Nanobody variants against an Actinomycetota dephospho-CoA kinase

The target is dephospho-CoA kinase from Actinomycetota: MIRVGLTGGVASGKSTVSALFAELGAVVVDADLIAREVVARGTPGLADVVSEFGAELLTDEGDLDRPAMGRLVFADPDARKRLEAIIHPLVHRRSAQLEAEAPADAVVVHDIPLLAEGARAGSFDAVVVVDVPQDVQVARMVGDRGWSLADAESRIAAQATREQRRAIATHVIDNTGTLDELRARVAEIHAELAARA

The starting nanobody, numbered sequentially rather than by an antibody scheme, is: QVKLQESGGGLVQPGGSLRLSCASSVPLSSLIALGWYRQAPGKQRELVAGINILGAPNYADSVKGRFTISRDDAKNTVFLQMNSLTTEDTAVYYCNARAYFYSLELEYWGQGTQVTVSS

Co-folded model of the target and the binder:
């Protein structure tokens, strides 16, 4: 198998690229989805969180109260470390399970919004970055998603720059063209990666 | 709660300089982005300068070349050096931080510090 990191800035079209890889037979591992799953209601992960921090981190319905979790971990670095020690092994184990369930020759695409901002890029065999100029990001956020200009600029400024994302890339996907052009580029990269799997 | 406390505002003449500071109650390394925003009377709040966790600055066009954002992780403080000030820079300046933890993203604001540029 070949392990691929997929990332991109806000409004780059990363989710479309992820779906196109899946259509070609890649196994997609969604980092945000896994992070929510491992501490969902009824999981051993949530039970461990409650054991460590108390039931005040639960909603009335028994789900993790994510705002309450945020207030705790962002105010207390020790609490953050303790909570991370519970969650990180669970996320890692779930990701490894999904990889182990994949075919031996699979292209496994890890969809990670903050890949460039973290330290994980070196752990992948390839890193695919979905790239668009900042003015295209703004136009999509304001025009297509109804964001104010100020909110769009704020979100873009909070993320890694285009240059920082491109610096970790082994492959760059330009998403300023048509869907057909995007499909063709994704198929080209997928074929290259599948030959290496 | 993450607490952000701004300081360094005040009254300054056109052409003058000020240095704003924002002290964080938590390590800056636990935050994914830091920034300065401003709001003039009757206007919407706007981004002035930001710095991401990788240390890359970003500036509004109106302040490029005059303002410099920086961070000092040892002091848990982000700075805004403001040079060549004009009356258009008069506003309340707010420190902002963003944090991320396993799909949870939160945003924090300081109370603001007034900057007044008048002749």
């Amino acid at each position: 198998m070949i392990r691929v990191g997929l990332t991109g800035g806000v409004a780059s079209g990363k989710s479309t690229v992820s779906a196109l890889f899946a259509e070609l037979g890649a196994v997609v591992v969604d980092a945000d989805l896994i992070a929510r799953e491992v501490v969902a209601r009824g999981t051993p992960g949530l039970a461990d969180v409650v054991s460590e921090f108390g039931a005040e981190l639960l909603t009335d319905e028994g789900d993790l109260d994510r705002p309450a979790m945020g207030r705790l971990v962002f105010a207390d670095p020790d609490a953050r470390k303790r909570l991370e020690a519970i969650i990180h092994p669970l996320v890692h184990r779930r990701s490894a399970q999904l990889e182990a369930e994949a075919p031996a020759d699979a292209v496994v695409v890890h969809d990670i919004p903050l890949l460039a901002e973290g330290a994980r890029a070196g752990s992948f065999d390839a890193v695919v970055v979905v790239d668009v100029p900042q003015d295209v990001q703004v136009a999509r956020m304001v025009g297509d998603r109804g964001w104010s200009l100020a909110d769009a600029e704020s979100r873009i400024a909070a993320q890694a720059t285009r240059e920082q994302r491109r610096a970790i890339a082994t492959h760059v996907i330009d998403n300023t063209g048509t869907l057909d052009e995007l499909r063709a580029r994704v198929a080209e990269i997928h074929a290259e990666l599948a030959a290496r799997a | 709660q993450v607490k952000l406390q701004e300081s360094g505002g005040g009254l300054v003449q056109p052409g003058g300089s000020l240095r704003l500071s924002c002290a964080s109650s938590v390590p800056l390394s636990s935050l994914i982005a830091l920034g300065w925003y401003r709001q003039a009377p009757g206007k919407q709040r706007e981004l002035v300068a930001g710095i991401n966790i990788l240390g890359a600055p970003n500036y509004a066009d109106s302040v490029k070349g005059r303002f410099t954002i920086s961070r000092d992780d040892a002091k848990n403080t982000v700075f805004l050096q403001m040079n060549s000030l004009t009356t258009e820079d008069t506003a309340v300046y707010y420190c902002n931080a963003r944090a991320y933890f396993y799909s949870l993203e939160l945003e924090y604001w300081g109370q603001g510090t007034q900057v007044t540029v008048s002749s």

All structures and outcomes described here are computed predictions, not laboratory measurements.

1. Val26Leu, Tyr100Trp and Ser103Arg in the nanobody greatly reduce predicted binding. In the starting design, Tyr100 and Ser103 of CDR3 hydrogen-bond to target Asp32 and rest against target Leu114 and Arg36, respectively, while Val26 of CDR1 is peripheral. The larger side chains may crowd this region, but the variant cannot be placed reliably on the target, so its contacts are unknown. The starting design is kept.

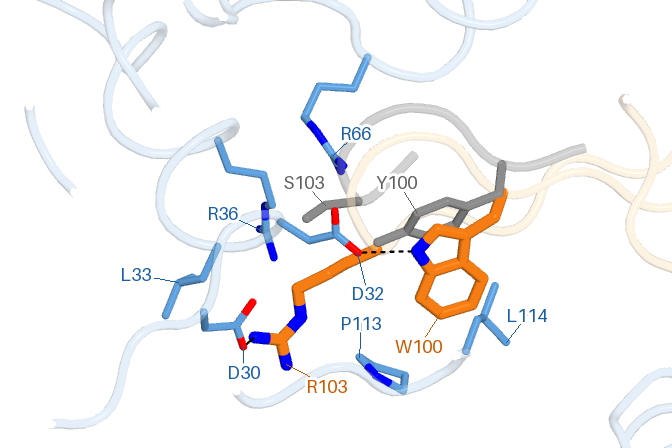
Ser103Arg and Tyr100Trp near target Asp32, Arg36, Arg66 and Leu114, with old side chains in gray, new ones in orange and target residues in blue. Dashes in these pictures mark polar contacts in a single prediction; the discussion ignores those that don't recur across predictions.

2. Ala33Val, Leu54Gln and Ser103Ala come out behind in the prediction and are dropped. Val33 in CDR1 adds contact with target Ala157, but CDR2 loosens: Gln54 only grazes target Glu117 and Gln164, where leucine packed, and binder Ile53 loses its contact with Glu117. Ala103 also gives up serine's hydrogen bonding to target Asp32. The effects of the individual changes cannot be separated.

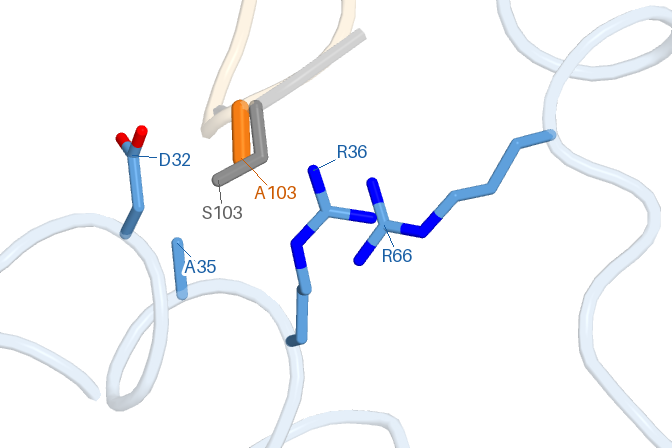
Ser103Ala beside target Asp32, Ala35, Arg36 and Arg66.

3. Ile32Leu, alone in CDR1, is predicted to strengthen binding. Isoleucine only just reaches target Ala158, whereas leucine packs against both Ala158 and Glu117. The side chains are equal in size, so the gain probably comes from shape, with leucine branching farther from the backbone. This variant becomes the best design so far.

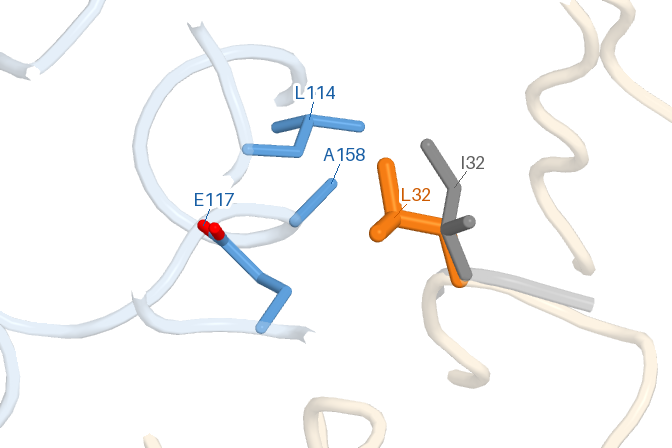
Ile32Leu among target Leu114, Glu117 and Ala158.

4. With Arg98Asn in CDR3, predicted binding is sharply reduced. Asparagine still hydrogen-bonds to target Ser154 and touches target Ala158, but it no longer lies against target Arg155. Arginine's long side chain apparently supplies packing worth more than any repulsion between the neighboring positive charges. Arg98 is retained.

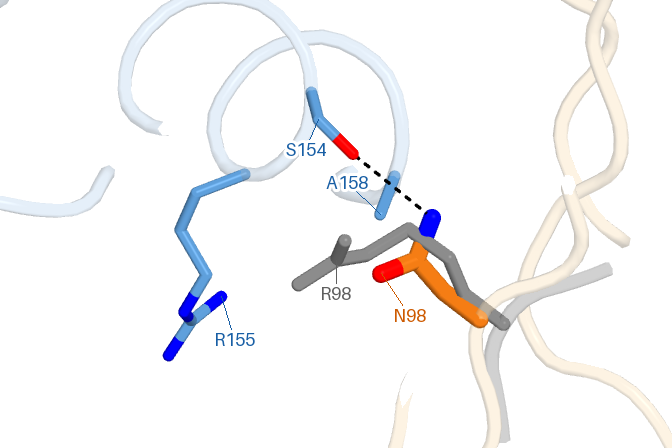
Arg98Asn facing target Ser154, Arg155 and Ala158.

5. Val26Thr, Arg98Gly and Phe101Gly underperform badly in silico and are discarded. No dependable model of the complex emerges. Glycine removes both the arginine that lies along target Arg155 and the CDR3 ring that sits among target Val73, Phe74, Arg80, Leu83 and Glu84. Lost packing and a more flexible loop are plausible causes.

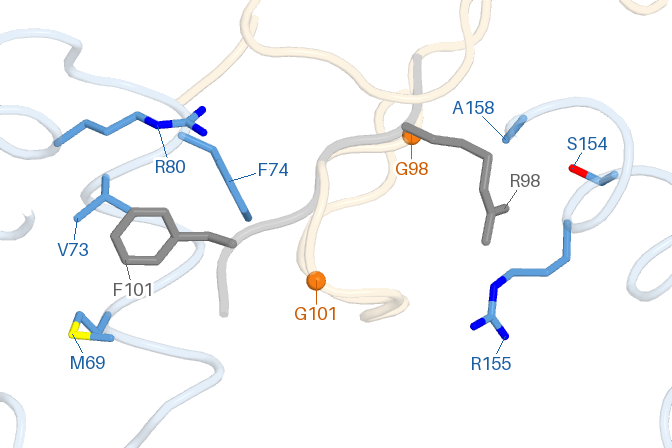
Phe101Gly and Arg98Gly laid onto the earlier design's pose, with target Met69, Val73, Phe74, Arg80, Ser154 and Arg155.

6. Arg98Asn, Tyr102Phe, Leu106Glu and Glu107Gln, all in CDR3, are expected to hurt considerably. Phe102 preserves tyrosine's contacts, Glu106 keeps target Phe74 but leaves Gly70, and Gln107 gains hydrogen bonds to target Ser154 and the Asp151 backbone. Asn98 again loses the packing against target Arg155. Since that change is damaging alone, it may account for much of the result. The set is not adopted.

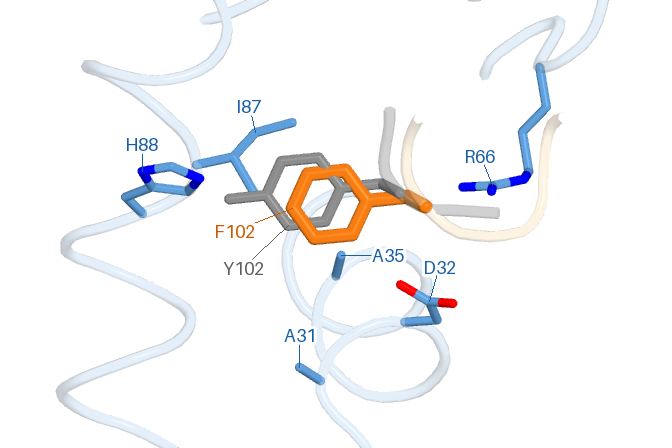
Tyr102Phe near target Ala35, Arg66, Ile87 and His88.

7. Val26Ile, Leu32Phe, Ala56Arg and Tyr102Ser fall far behind in the prediction and are set aside. The variant's position on the target is uncertain. Binder Val26 and Ala56 had only glancing contacts, while Leu32 packed against target Glu117 and Ala158, and Tyr102 against target Ala35 and Ile87. Phenylalanine may be too bulky for the former site, or serine too small and polar for the latter.

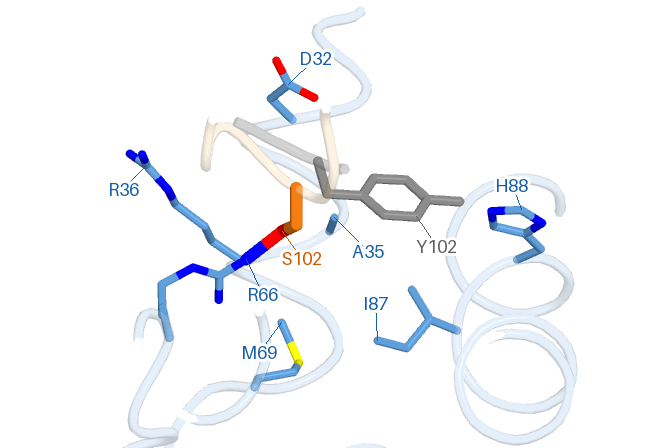
Tyr102Ser with target Ala35, Arg66, Met69 and Ile87.

8. Asn52Tyr, Tyr100Arg and Tyr102Leu are predicted to weaken binding severely and are not kept. Asn52 in CDR2 hydrogen-bonds to target Gln164 and the backbone of target Gln159, an arrangement that the much larger tyrosine is unlikely to reproduce. The CDR3 changes also replace residues in direct contact with the target. Without a trustworthy bound structure, the cause stays unresolved.

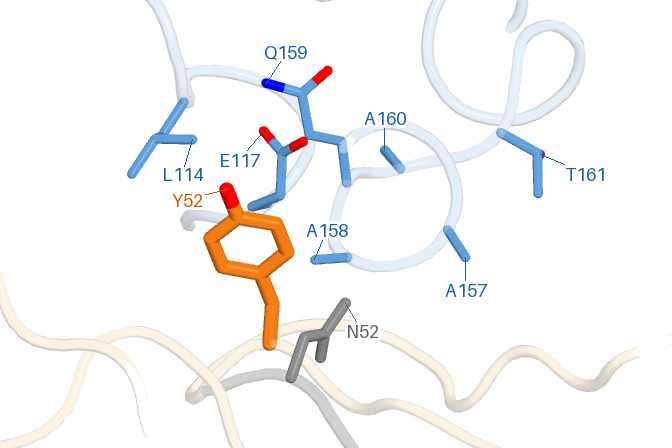
Asn52Tyr near target Glu117, Ala158, Gln159 and Ala160.

9. Predicted binding is reduced by Asn58Val, Phe101Asn, Ser103Glu and Leu106Tyr. Asn101 exchanges the ring's broad packing for a hydrogen bond to target Glu84. Glu103 forms a salt bridge with target Arg36 but brings negative charge close to target Asp32. Val58 gains packing against target Ala157, and Tyr106 reaches target Val73 and Arg80, yet these additions apparently fail to compensate. None is carried forward.

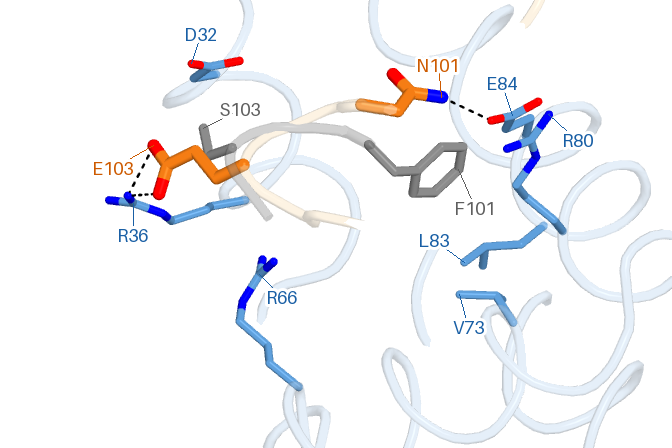
Phe101Asn and Ser103Glu with target Asp32, Arg36, Val73, Arg80 and Glu84.

10. Leu54Met, Arg98Tyr and Ser103Thr underperform in silico, leaving the best design so far in place. Met54 adds contact with target Ala116, while binder Ile53 comes away from target Glu117. Tyr98 keeps its packing but hydrogen-bonds to target Arg155 instead of Ser154, and Thr103 bonds to target Arg66 instead of Asp32. Binder Tyr102 also loses contact with target Ala35. These mixed shifts point to no single cause.

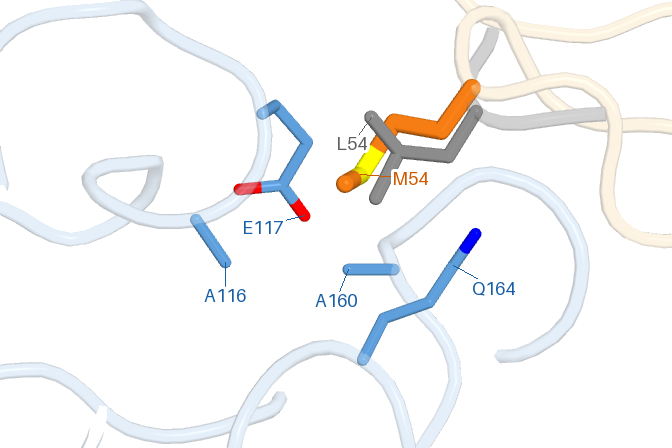
Leu54Met beside target Ala116, Glu117, Ala160 and Gln164.

11. Arg98Asn, Tyr102Phe and Glu105Asp markedly reduce predicted binding and are rejected. The complex is too uncertain for new contacts to be assigned. Arg98Asn could explain the loss by itself. Shortening binder Glu105 may also strain its salt bridge with target Arg155, although the charge is conserved.

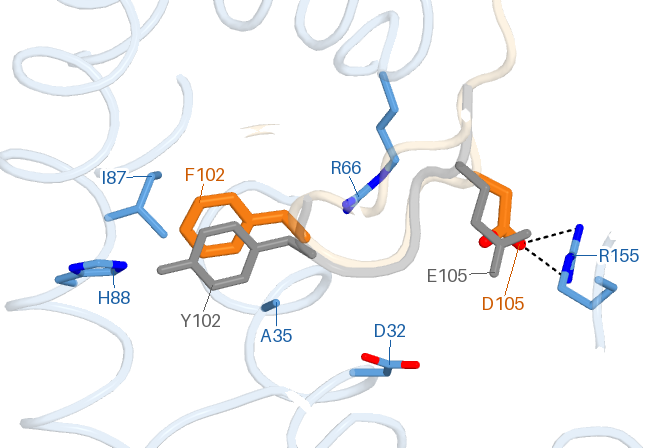
Tyr102Phe and Glu105Asp with target Ala35, Arg66, Ile87 and Arg155.

12. With Leu32Lys, Ala99Gly and Tyr100Arg, predicted binding is essentially unchanged. Lys32 leaves target Glu117 and Ala158 and approaches the like-charged Arg80, Gly99 only brushes target Phe74, and binder positions 100 and 103 stop hydrogen-bonding to target Asp32. Arg100 still packs against target Leu114, however. New contacts may offset the losses, including binder Pro27 against target Pro77 and a main-chain hydrogen bond between binder Ile53 and target Ala158. The changes are not retained.

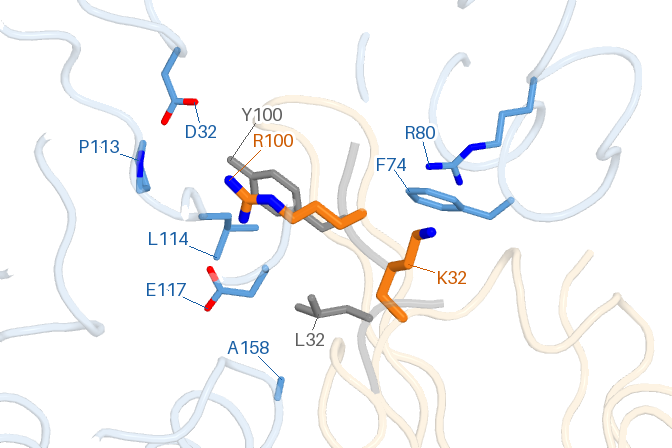
Tyr100Arg and Leu32Lys among target Asp32, Arg80, Leu114, Glu117 and Ala158.

13. Asn58Ser, Ser103Gly and Leu106Glu come out ahead in the prediction, and all enter the best design so far. Position 58 in CDR2 remains marginal to target Ala157. Gly103 loses the hydrogen bond to target Asp32, and Glu106 keeps target Phe74 but not Gly70. Although binder Pro27 gains packing against target Pro77, the contacts do not readily explain the improvement. Glycine might let CDR3 settle with less strain.

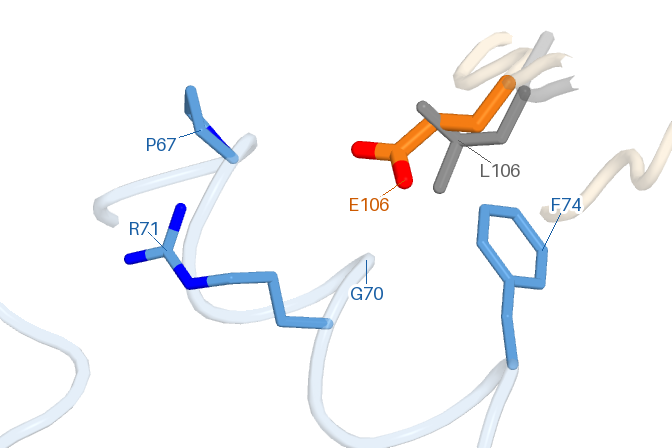
Leu106Glu near target Pro67, Gly70, Arg71 and Phe74.

14. Ala33Gly, Pro57Leu, Tyr102Ile and Glu107Gln are together expected to help, and all are carried forward. Gln107 keeps a hydrogen bond to target Ser154 and adds one to Asp151, plausibly because a neutral amide can donate where glutamate cannot. Binder framework residue Arg45 now meets target Ala150. Ile102 gives up target Glu84 but retains packing against Ala35 and Ile87, and its backbone still bonds to target Arg66. Gly33 largely withdraws from target Ala158, and Leu57 makes no lasting contact. No change can be credited alone.

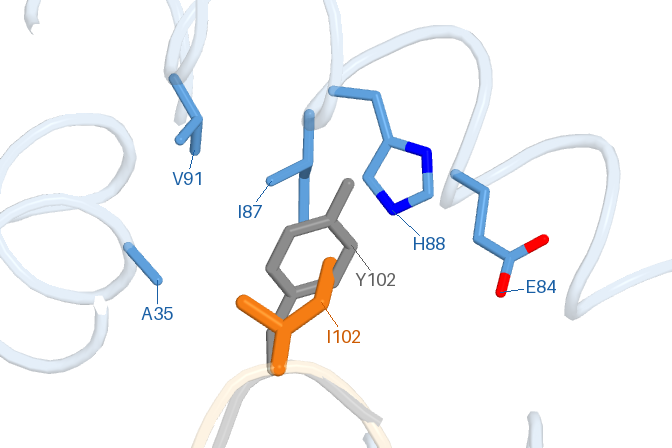
Tyr102Ile among target Ala35, Glu84, Ile87, His88 and Val91.

15. Ile53Val, Leu54Phe and Ser58Pro, all in CDR2, are predicted to weaken binding greatly. Val53 no longer reaches target Glu117, Phe54 keeps target Glu117 and Gln164 but loses Ala160, and binder Asn52 stops packing against target Ala158 and Gln159. Binder Leu57 now meets target Ala157, suggesting that the loop has shifted, perhaps because of the bulky ring or the rigid proline. The variant is discarded.

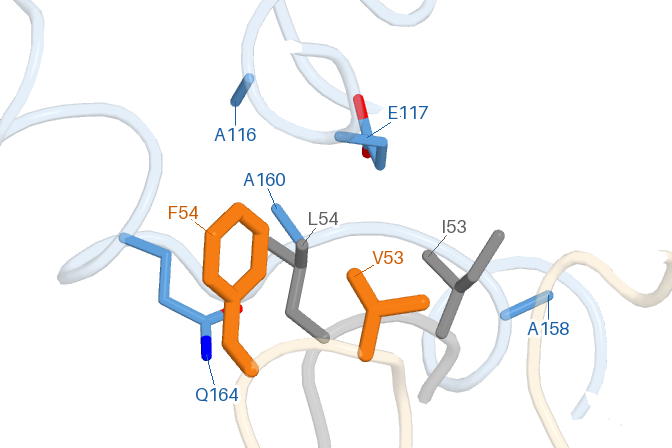
Leu54Phe and Ile53Val with target Glu117, Ala158, Ala160 and Gln164.

16. Gly33Thr, Ile53Ala, Arg98Leu and Tyr108Phe come out far behind in the prediction and are dropped. Thr33, Ala53 and Phe108 pack against target Ala158, Glu117 and Phe74, respectively. Leu98, however, keeps only target Ala158, losing Ser154 and Arg155, and binder framework residues Tyr37 and Arg45 lose interactions with the same helix. This is consistent with a need for arginine's reach and polar tip, though the variant does not isolate it.

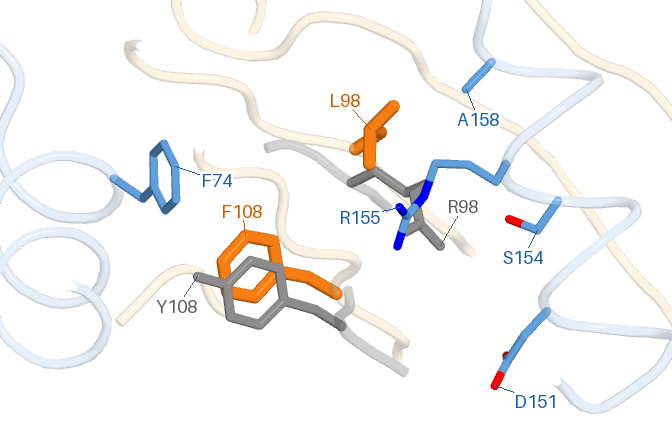
Arg98Leu and Tyr108Phe with target Phe74, Ser154, Arg155 and Ala158.

17. Ile51Val, Asn96Thr, Tyr100His and Glu105His underperform by a wide margin in silico and are not adopted. His105 loses the salt bridge to target Arg155, and neither Thr96 nor binder Arg98 now hydrogen-bonds to target Ser154. His100 keeps target Leu114 and Arg80 but loses Asp32, while Val51 gives up a faint contact with target Ala157. Because variant 12 tolerates losing the Asp32 bond, disruption around Ser154 and Arg155 seems the likelier cause.

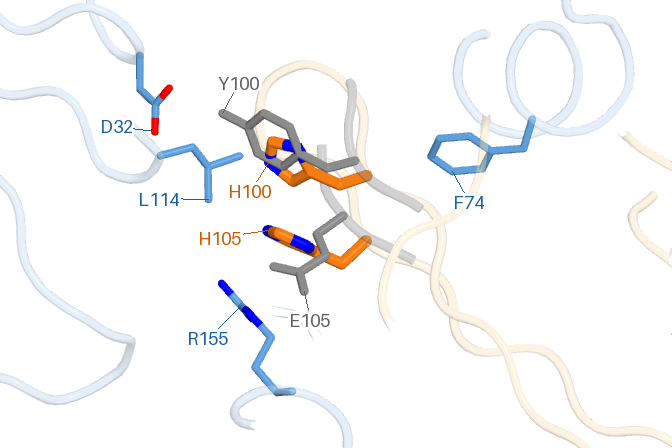
Tyr100His and Glu105His with target Asp32, Phe74, Leu114 and Arg155.

The best design overall is variant 14, whose predicted binding is greatly improved over the start and whose interface is modelled with confidence. It carries Ile32Leu, Ala33Gly, Pro57Leu, Asn58Ser, Tyr102Ile, Ser103Gly, Leu106Glu and Glu107Gln.

Its sequence is: QVKLQESGGGLVQPGGSLRLSCASSVPLSSLLGLGWYRQAPGKQRELVAGINILGALSYADSVKGRFTISRDDAKNTVFLQMNSLTTEDTAVYYCNARAYFIGLEEQYWGQGTQVTVSS

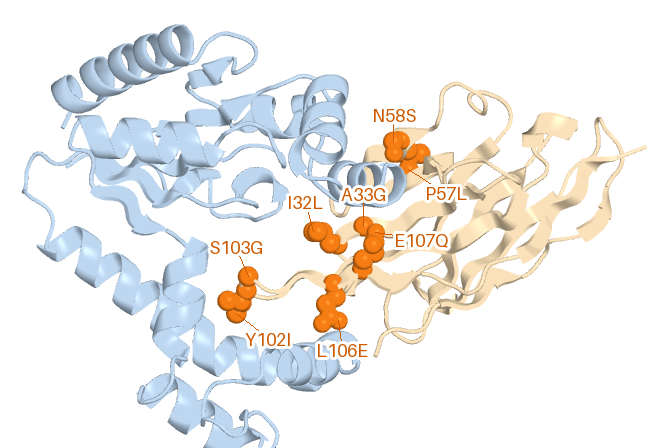
The whole final complex, with the target in pale blue, the binder in pale orange and the side chains that differ from the start as orange spheres.

The predictions favor a binder that meets the target helix around Ser154 and Arg155 with polar side chains. Binder Arg98 has the clearest support, since replacing it with asparagine alone is very costly and every variant lacking it falls behind. It is accompanied by Glu105, which pairs with target Arg155, and by the amides Asn96 and Gln107, which hydrogen-bond to target Ser154.

Elsewhere, the predictions mainly favor well-fitted packing. Binder Leu32 outperforms isoleucine beside target Ala158. Evidence from combined changes supports an aromatic Phe101 against target Val73, Phe74 and Leu83, a large residue at 100 against target Leu114, and a hydrophobic residue at 102, not necessarily aromatic, against target Ala35 and Ile87. In CDR2, it supports Asn52 bonding to target Gln159 and Gln164, with aliphatic Ile53 and Leu54 against target Glu117. Binder position 103 can do without a side chain, and 106 accepts glutamate.

The predictions argue against shortening Arg98 and, less directly, against disturbing the Glu105 salt bridge, making position 101 small or polar, enlarging 103, or placing aromatic rings at 52 or 54. New hydrogen bonds elsewhere do not reliably make up for such changes.